# Changing a minibinder against an HPt domain-containing protein

The target is an HPt domain-containing protein: MAVEPQVQLSQPSPQRPIDRVHLARQCLGDAHLEEEILRLFDTTIATYFDRLKLAESFDDLAANLHAIKGASVGVGAVSVAALARSMEAELRAGRPLRMEQVHDLGMAVEEVRGFIARFLAEAEG

The starting binder is: KKKKKKDDDDDDDFFDFSEEEIEEIRKRIKRAKRSDPDSPGGYDFILKLFLAIFYFTADSDEGEELKKEAYELYKKLRRRR

The predicted pose of the binder on its target:
Amino acid sequence: MAVEPQVQLSQPSPQRPIDRVHLARQCLGDAHLEEEILRLFDTTIATYFDRLKLAESFDDLAANLHAIKGASVGVGAVSVAALARSMEAELRAGRPLRMEQVHDLGMAVEEVRGFIARFLAEAEG
Amino acid sequence: KKKKKKDDDDDDDFFDFSEEEIEEIRKRIKRAKRSDPDSPGGYDFILKLFLAIFYFTADSDEGEELKKEAYELYKKLRRRR
């Protein structure tokens, strides 16, 4: 049976909010550091998303999206990073963000925060 | 050190940290390494440094070196907790 060519993202685990291999590599294999970084990221991403919803100018919106993208790339939150990049591109093109984009970003942020909560609960153990 | 001005280019902000911010991080790590290990740098400060370094190190050998230096300091501070 030949392999079907319709696998769109080609990822074995499309429901992983954080790339844990990437995170472990960034944290030099130290599980305690992973915990602390995820705890910090959880607070950080919530703060920037709240600021995004309150931003009054294109420049403030873009700055918050840039920060969300950067922190998300750093810890391996790939879906959040991709959405933030796309939204930042809309602003650079002079177009306002669509409500759907903000909603999708919020859902992705909540998915990552849910993952972090579960991860930290297991470590506490 | 000479700095080149780069106006009208928003992509330079994409690296998260300007050369000034990167240099400030390096200076703080260097100071912490040379002073008393109990200096007021604090545990929360080193964690914030990691998040910043993670973003900076995506494509940089220099960032990887900074990460390793920060990790040694982190271990010292964690042991005192």

Nothing here has been measured: the structures and all effects on binding are computed predictions.

## Aromatic side chains on the binding face

Round 1 tries F54Y+Y74Q. Think of it as a large downgrade to predicted binding. In the starting binder, F54 on helix 2 lies against target Q26, C27, I37 and G74, while Y74 on helix 3 covers target L33. The variant cannot be placed reliably on the target. Both changes add polarity beside nonpolar surface, a plausible cost that cannot be assigned to either alone.

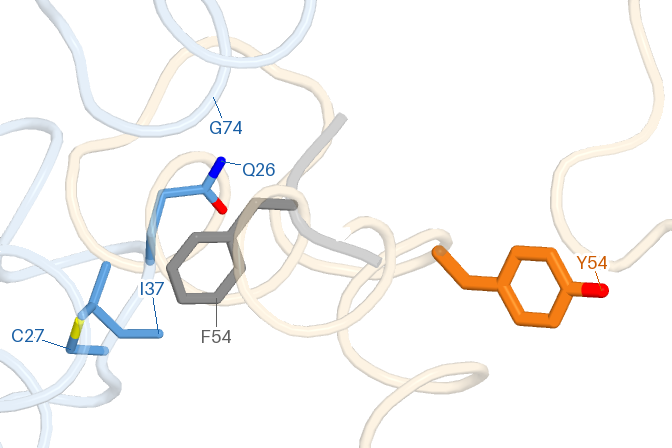
F54Y, laid onto the earlier pose beside target Q26, C27, I37 and G74, with the old side chain gray, the new one orange and target residues blue. Throughout, dashed lines are the polar contacts of just the one model drawn; the discussion ignores those that don't recur across predictions.

Round 2 models F14K+F54A+K67F, which appears to impair binding severely. Beforehand, the binder's loop residue F14 rests on target H66 and K69, and its K67, on helix 3, hydrogen-bonds to target Q26. The new contacts are uncertain, but alanine offers little in place of the F54 ring, and a phenylalanine side chain cannot make lysine's hydrogen bond.

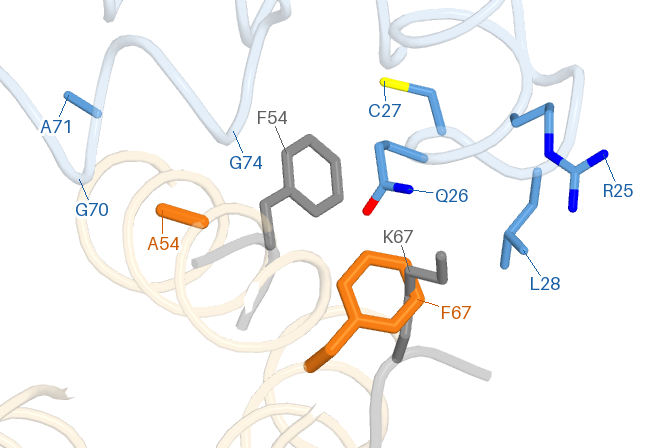
F54A+K67F near target Q26, C27, L28 and G74.

Round 3, D11W+Y74M, is predicted to be unfavorable for binding. Binder D11 sits in a loop with no lasting target contact, whereas Y74 touches target L33. Losing that ring is the more obvious suspect, though no dependable bound structure emerges to support the idea.

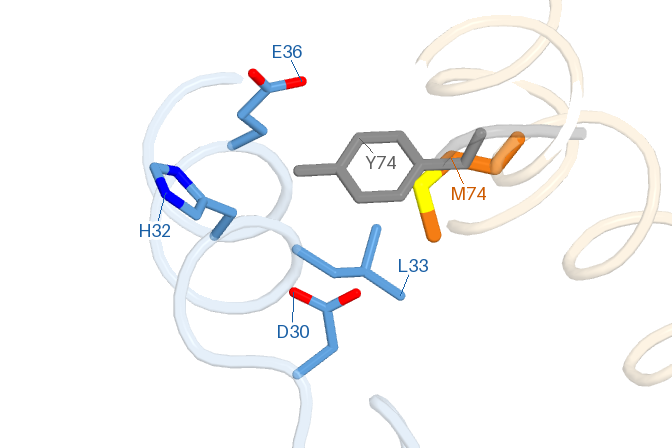
Y74M beside target D30, H32, L33 and E36.

With F14Y+L47K+Y74Q in round 4, the binder is expected to bind far less tightly. Its L47, on helix 2, normally leans on target E36. Lysine might seem a natural partner for that acid, but the variant has no well-defined placement, and it also repeats Y74Q. The starting design remains the running best.

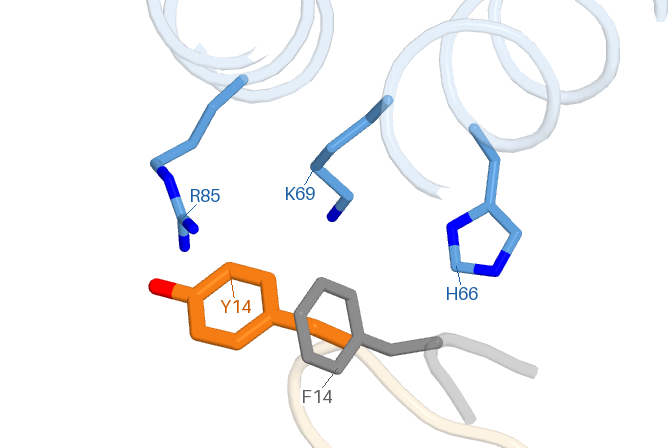
F14Y, laid onto the earlier pose near target H66, K69 and R85.

## Helix 2 and the target surface around I37 and G70

Round 5 brings F15D+Y55P+K68E, and the modeled complex suggests much tighter binding. On binder helix 2, P55 touches target G70 just as Y55 did. Loop position 15 goes from grazing target H66 to grazing target R92, and position 68 on helix 3 has no steady partner either way. Compact proline may fit better against the backbone exposed at glycine, and aspartate may suit the nearby positive charge, but the contacts do not explain so large a gain. All three changes enter the running best.

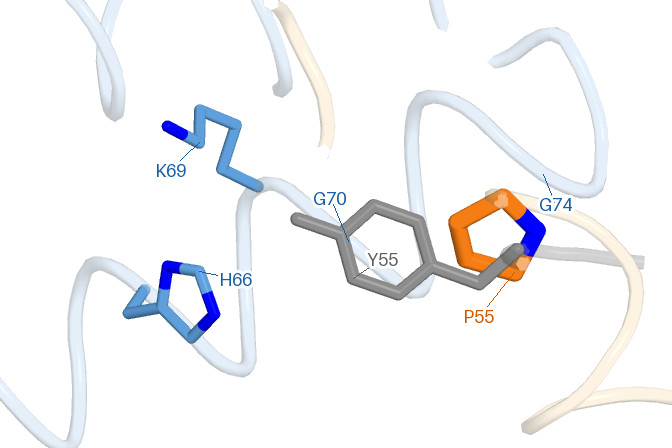
Y55P facing target H66, K69, G70 and G74.

After D16I+F54M+K67F in round 6, the binder shows a large predicted loss in affinity. Its K67 had hydrogen-bonded to both the side chain and backbone of target Q26; F67 keeps only the contact with target L28. Binder M54 loses the ring's contact with target C27. In the binder loop, I16 bonds to target H66 through backbone in place of aspartate's bond and reaches target G70 and V73, while binder P55 gains target G74. The added packing apparently fails to offset the losses.

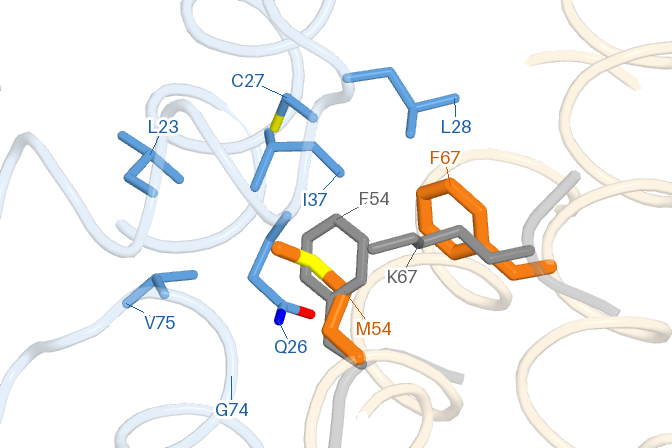
F54M+K67F among target Q26, C27, L28, I37 and G74.

Round 7 tries D44Q+F50M+F54M. Think of it as a predicted upgrade to binding. All three lie on binder helix 2. Q44 just brushes target L40, M50 keeps target L33 but gives up I37, and M54 keeps target Q26, I37 and G74 but gives up C27. Binder L51 now reaches target I37, so the flexible methionines may let the helix settle differently. The three changes carry forward, and F54M looks unlikely to explain round 6 alone.

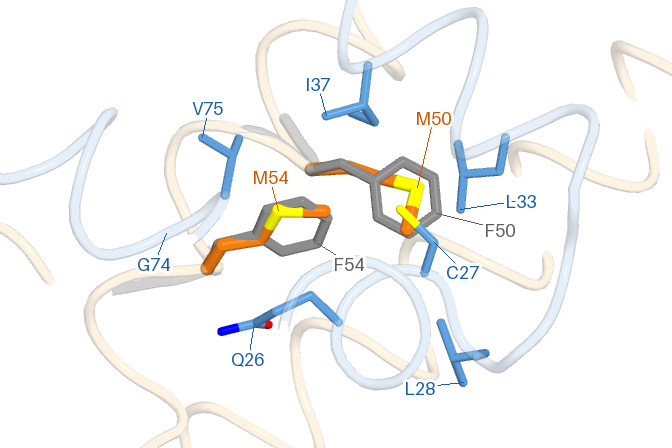
F50M+F54M against target Q26, C27, L33, I37 and G74.

Round 8 models F14R+L51V+Y74F, which appears to impair binding. Binder V51 keeps target I37 but trades L40 for A71. Binder F74 retains target L33 and adds H32. Position 14 loses its faint contacts with target R85 and R92, and binder E21 comes off target H66. Valine's shorter reach and poorer fit to a helix could contribute, as could an arginine near positive target residues.

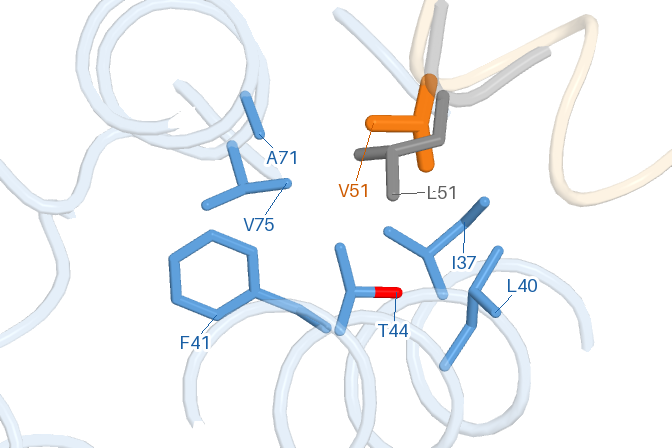
L51V near target I37, L40 and A71.

Round 9, Y43M+L47F+T57E, is computed to be strongly unfavorable. On binder helix 2, M43 leaves target E36, F47 spans target L33 and E36, and E57 loses threonine's hydrogen bond to target Q26. The binder shifts: its L51 gains target F41 and its Y74 bonds to target D30, but its M54 and K67 each lose a hydrogen bond to target Q26. Disruption around that glutamine is a likely cost.

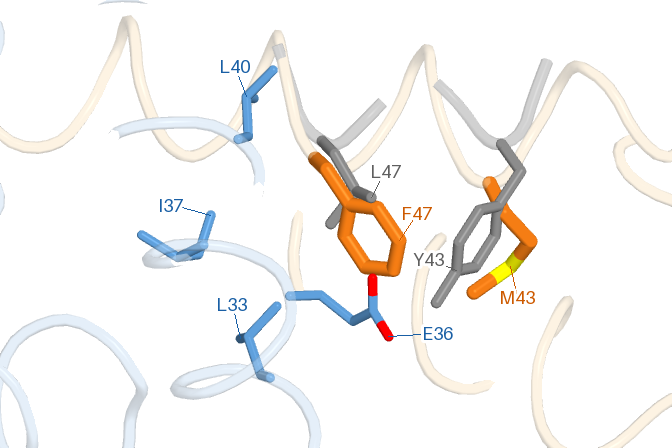
Y43M+L47F beside target L33, E36, I37 and L40.

## The long loop and the flanks of helices 2 and 3

With F14T+Y43F in round 10, the binder is expected to bind about as tightly as the running best. T14 gives up only glancing contacts with target R85 and R92, and F43 rests on target E36 as tyrosine did. The ring at 14 and the hydroxyl at 43 both seem dispensable. Neither change is kept.

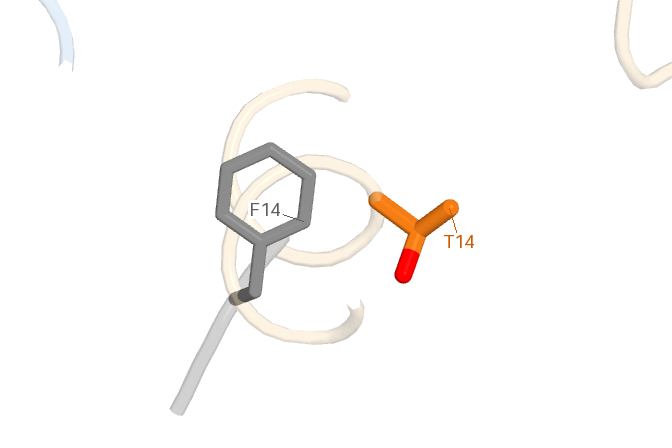
F14T, with the old binder laid onto the new pose and no target residue near enough to draw.

Round 11 brings D15E+L51A+R78G, and the modeled complex suggests looser binding. Binder A51 scarcely reaches target I37 and L40. On helix 3, G78 loses arginine's salt bridge to target D30 and its contact with target H32. Position 15 has no steady partner either way. Elsewhere, binder D16 gains target K69 and binder Y43 loses target E36. Either shortened side chain could account for the decline.

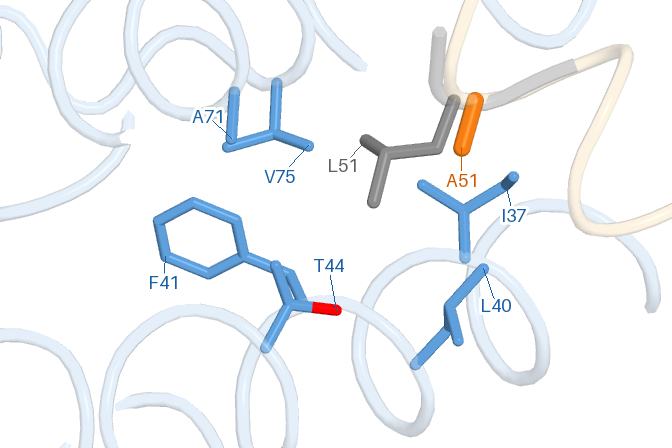
L51A facing target I37, L40, F41 and T44.

After F14K+K48E+K67F in round 12, predicted affinity is roughly level with the running best, which stays unchanged. Binder K14 skims target K69. Position 48 on helix 2 touches target L40 with either charge, probably through its carbon chain. Binder F67 loses both hydrogen bonds to target Q26 but still lies against Q26 and L28. Those bonds therefore seem replaceable here, unless the other changes mask a cost.

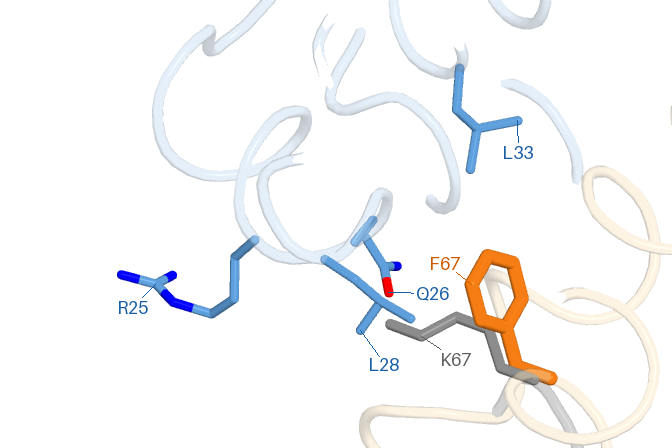
K67F beside target R25, Q26, L28 and L33.

Round 13 tries L47P+E68D+Y74G. Think of it as a steep downgrade to modeled binding. Binder P47 still meets target E36, and D68 still grazes target L28. However, G74 abandons target L33, and binder K67 slips off target L28. Beyond the lost packing, proline and glycine may destabilize their helices, although binder P55 suggests that proline's effect depends on its position.

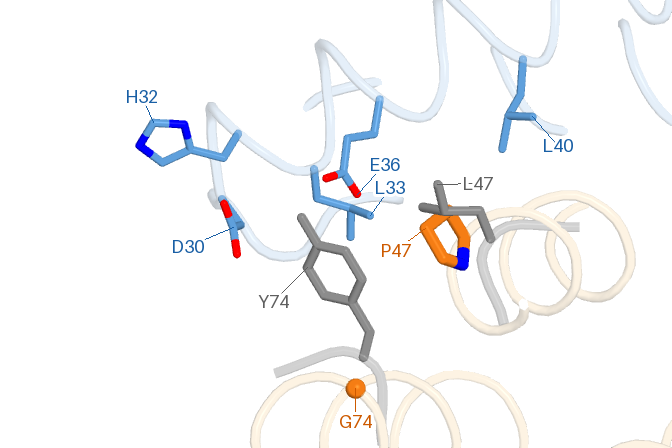
L47P+Y74G near target H32, L33, E36 and L40.

## The ends of helix 2

Round 14 models G42F+A58M, which appears to enhance binding. Binder position 42, early in helix 2, makes no steady target contact before or after. In the loop following that helix, A58 had no partner, whereas M58 reaches target H22 and V73. A long, flexible, nonpolar side chain suits a ring face and a valine, making A58M the likelier contributor, though an indirect effect of G42F remains possible. Both join the running best.

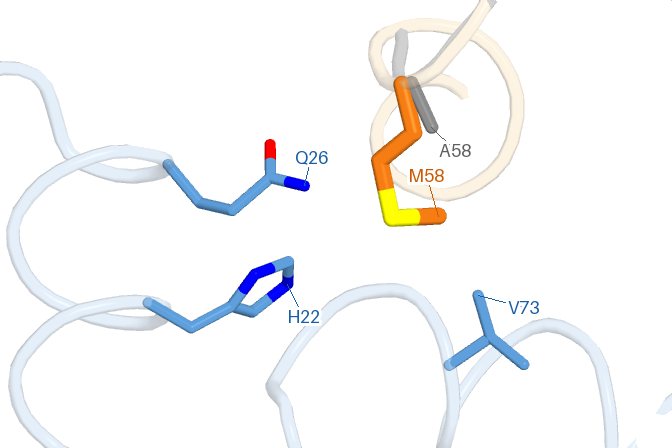
A58M with target H22, Q26 and V73.

## Contacts around target D30 and H66

Round 15, D16I+Y71H+R80L, comes out unfavorable in the prediction. The binder's D16 now forms salt bridges with target K69 and R92, and isoleucine loses both. On helix 3, H71 keeps target L28 and the hydrogen bond to target D30, but the smaller ring misses target L33. Position 80 stays without a steady contact, and binder Y43 gains a hydrogen bond to target E36. The lost charge pairs and lost packing are both candidate causes.

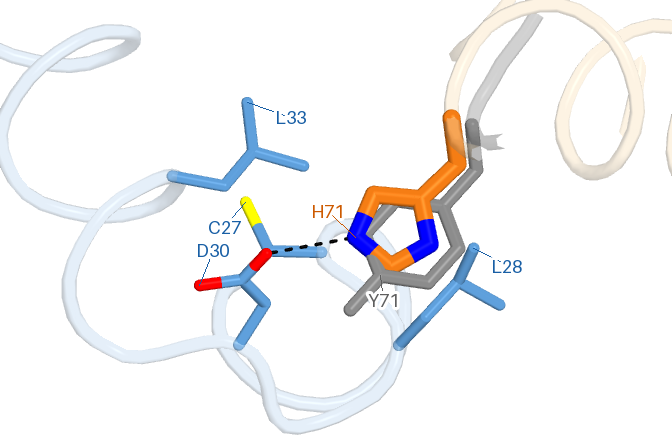
Y71H against target C27, L28, D30 and L33.

With K48H+P55Y+Y71R in round 16, the binder is expected to bind much less tightly. In the running best, K48 touches target L40, P55 touches target G70, and Y71 covers target L28, D30 and L33. The variant's placement is too uncertain to read. Restoring bulk at 55 reverses part of round 5, and arginine at 71 may serve the two leucines poorly despite the neighboring acid.

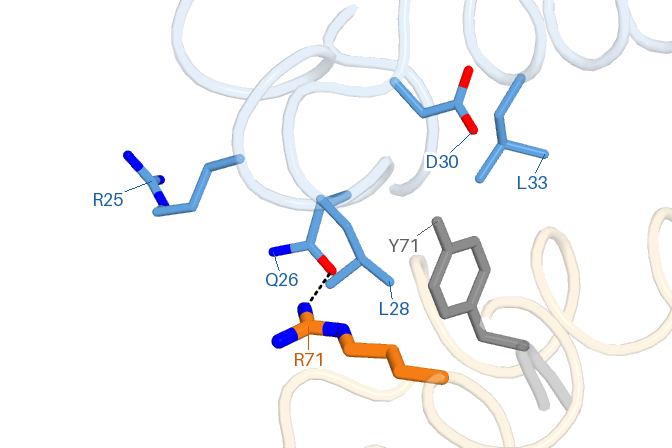
Y71R near target Q26, L28, D30 and L33.

Round 17 brings D16I+F17Y+M54F, and the modeled complex suggests essentially unchanged binding. Binder I16 again loses both salt bridges and only brushes target H66. Its neighbor Y17 keeps target H66 and G70 but drops K69, while binder F54 regains target C27. Either these effects cancel or the salt bridges add little, which would point toward Y71H in round 15. Each change from round 6 has now been tolerated in another setting, so that loss may depend on the combination or the surrounding sequence. The running best stays as it is.

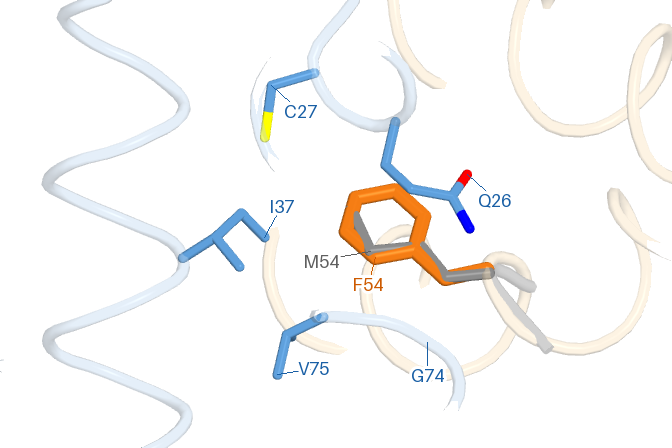
M54F among target Q26, C27, I37, G74 and V75.

## The whole interface

The best design overall comes from round 14. It carries F15D+G42F+D44Q+F50M+F54M+Y55P+A58M+K68E and is predicted to bind far better than the start, with a confidently modeled interface.

Its sequence is: KKKKKKDDDDDDDFDDFSEEEIEEIRKRIKRAKRSDPDSPGFYQFILKLMLAIMPFTMDSDEGEELKEEAYELYKKLRRRR

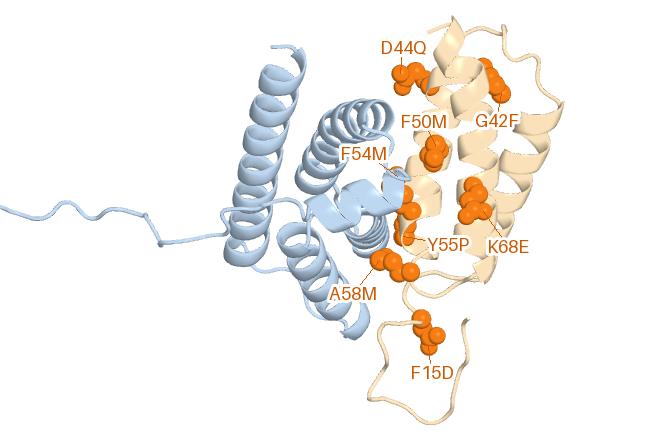
The whole final complex, with the target pale blue, the binder pale orange and side chains that differ from the start as orange spheres.

The predictions favor a largely nonpolar binder helix 2 over target L33, I37, L40, G70 and G74: methionine at 50, leucine at 51, methionine or phenylalanine at 54, and compact proline at 55. Binder M58 extends this surface to target H22 and V73, while L47 and an aromatic ring at 43 cover target E36.

On binder helix 3, they favor tyrosines at 71 and 74 against target L33, with Y71 and R78 also engaging target D30. Target Q26 takes hydrogen bonds from binder T57, K67 and the backbone of M54, although phenylalanine at 67 can be tolerated. Binder D16, F17 and E21 meet the patch of target H66, K69 and R92, where the requirements seem looser, as they do at binder positions 14 and 48.

The predictions disfavor designs that shorten binder L51, replace Y71 or Y74, put lysine, phenylalanine or proline at 47, restore tyrosine at 55, or remove the polar contacts of T57 or R78. Every round combines changes, so each single-position preference remains an inference.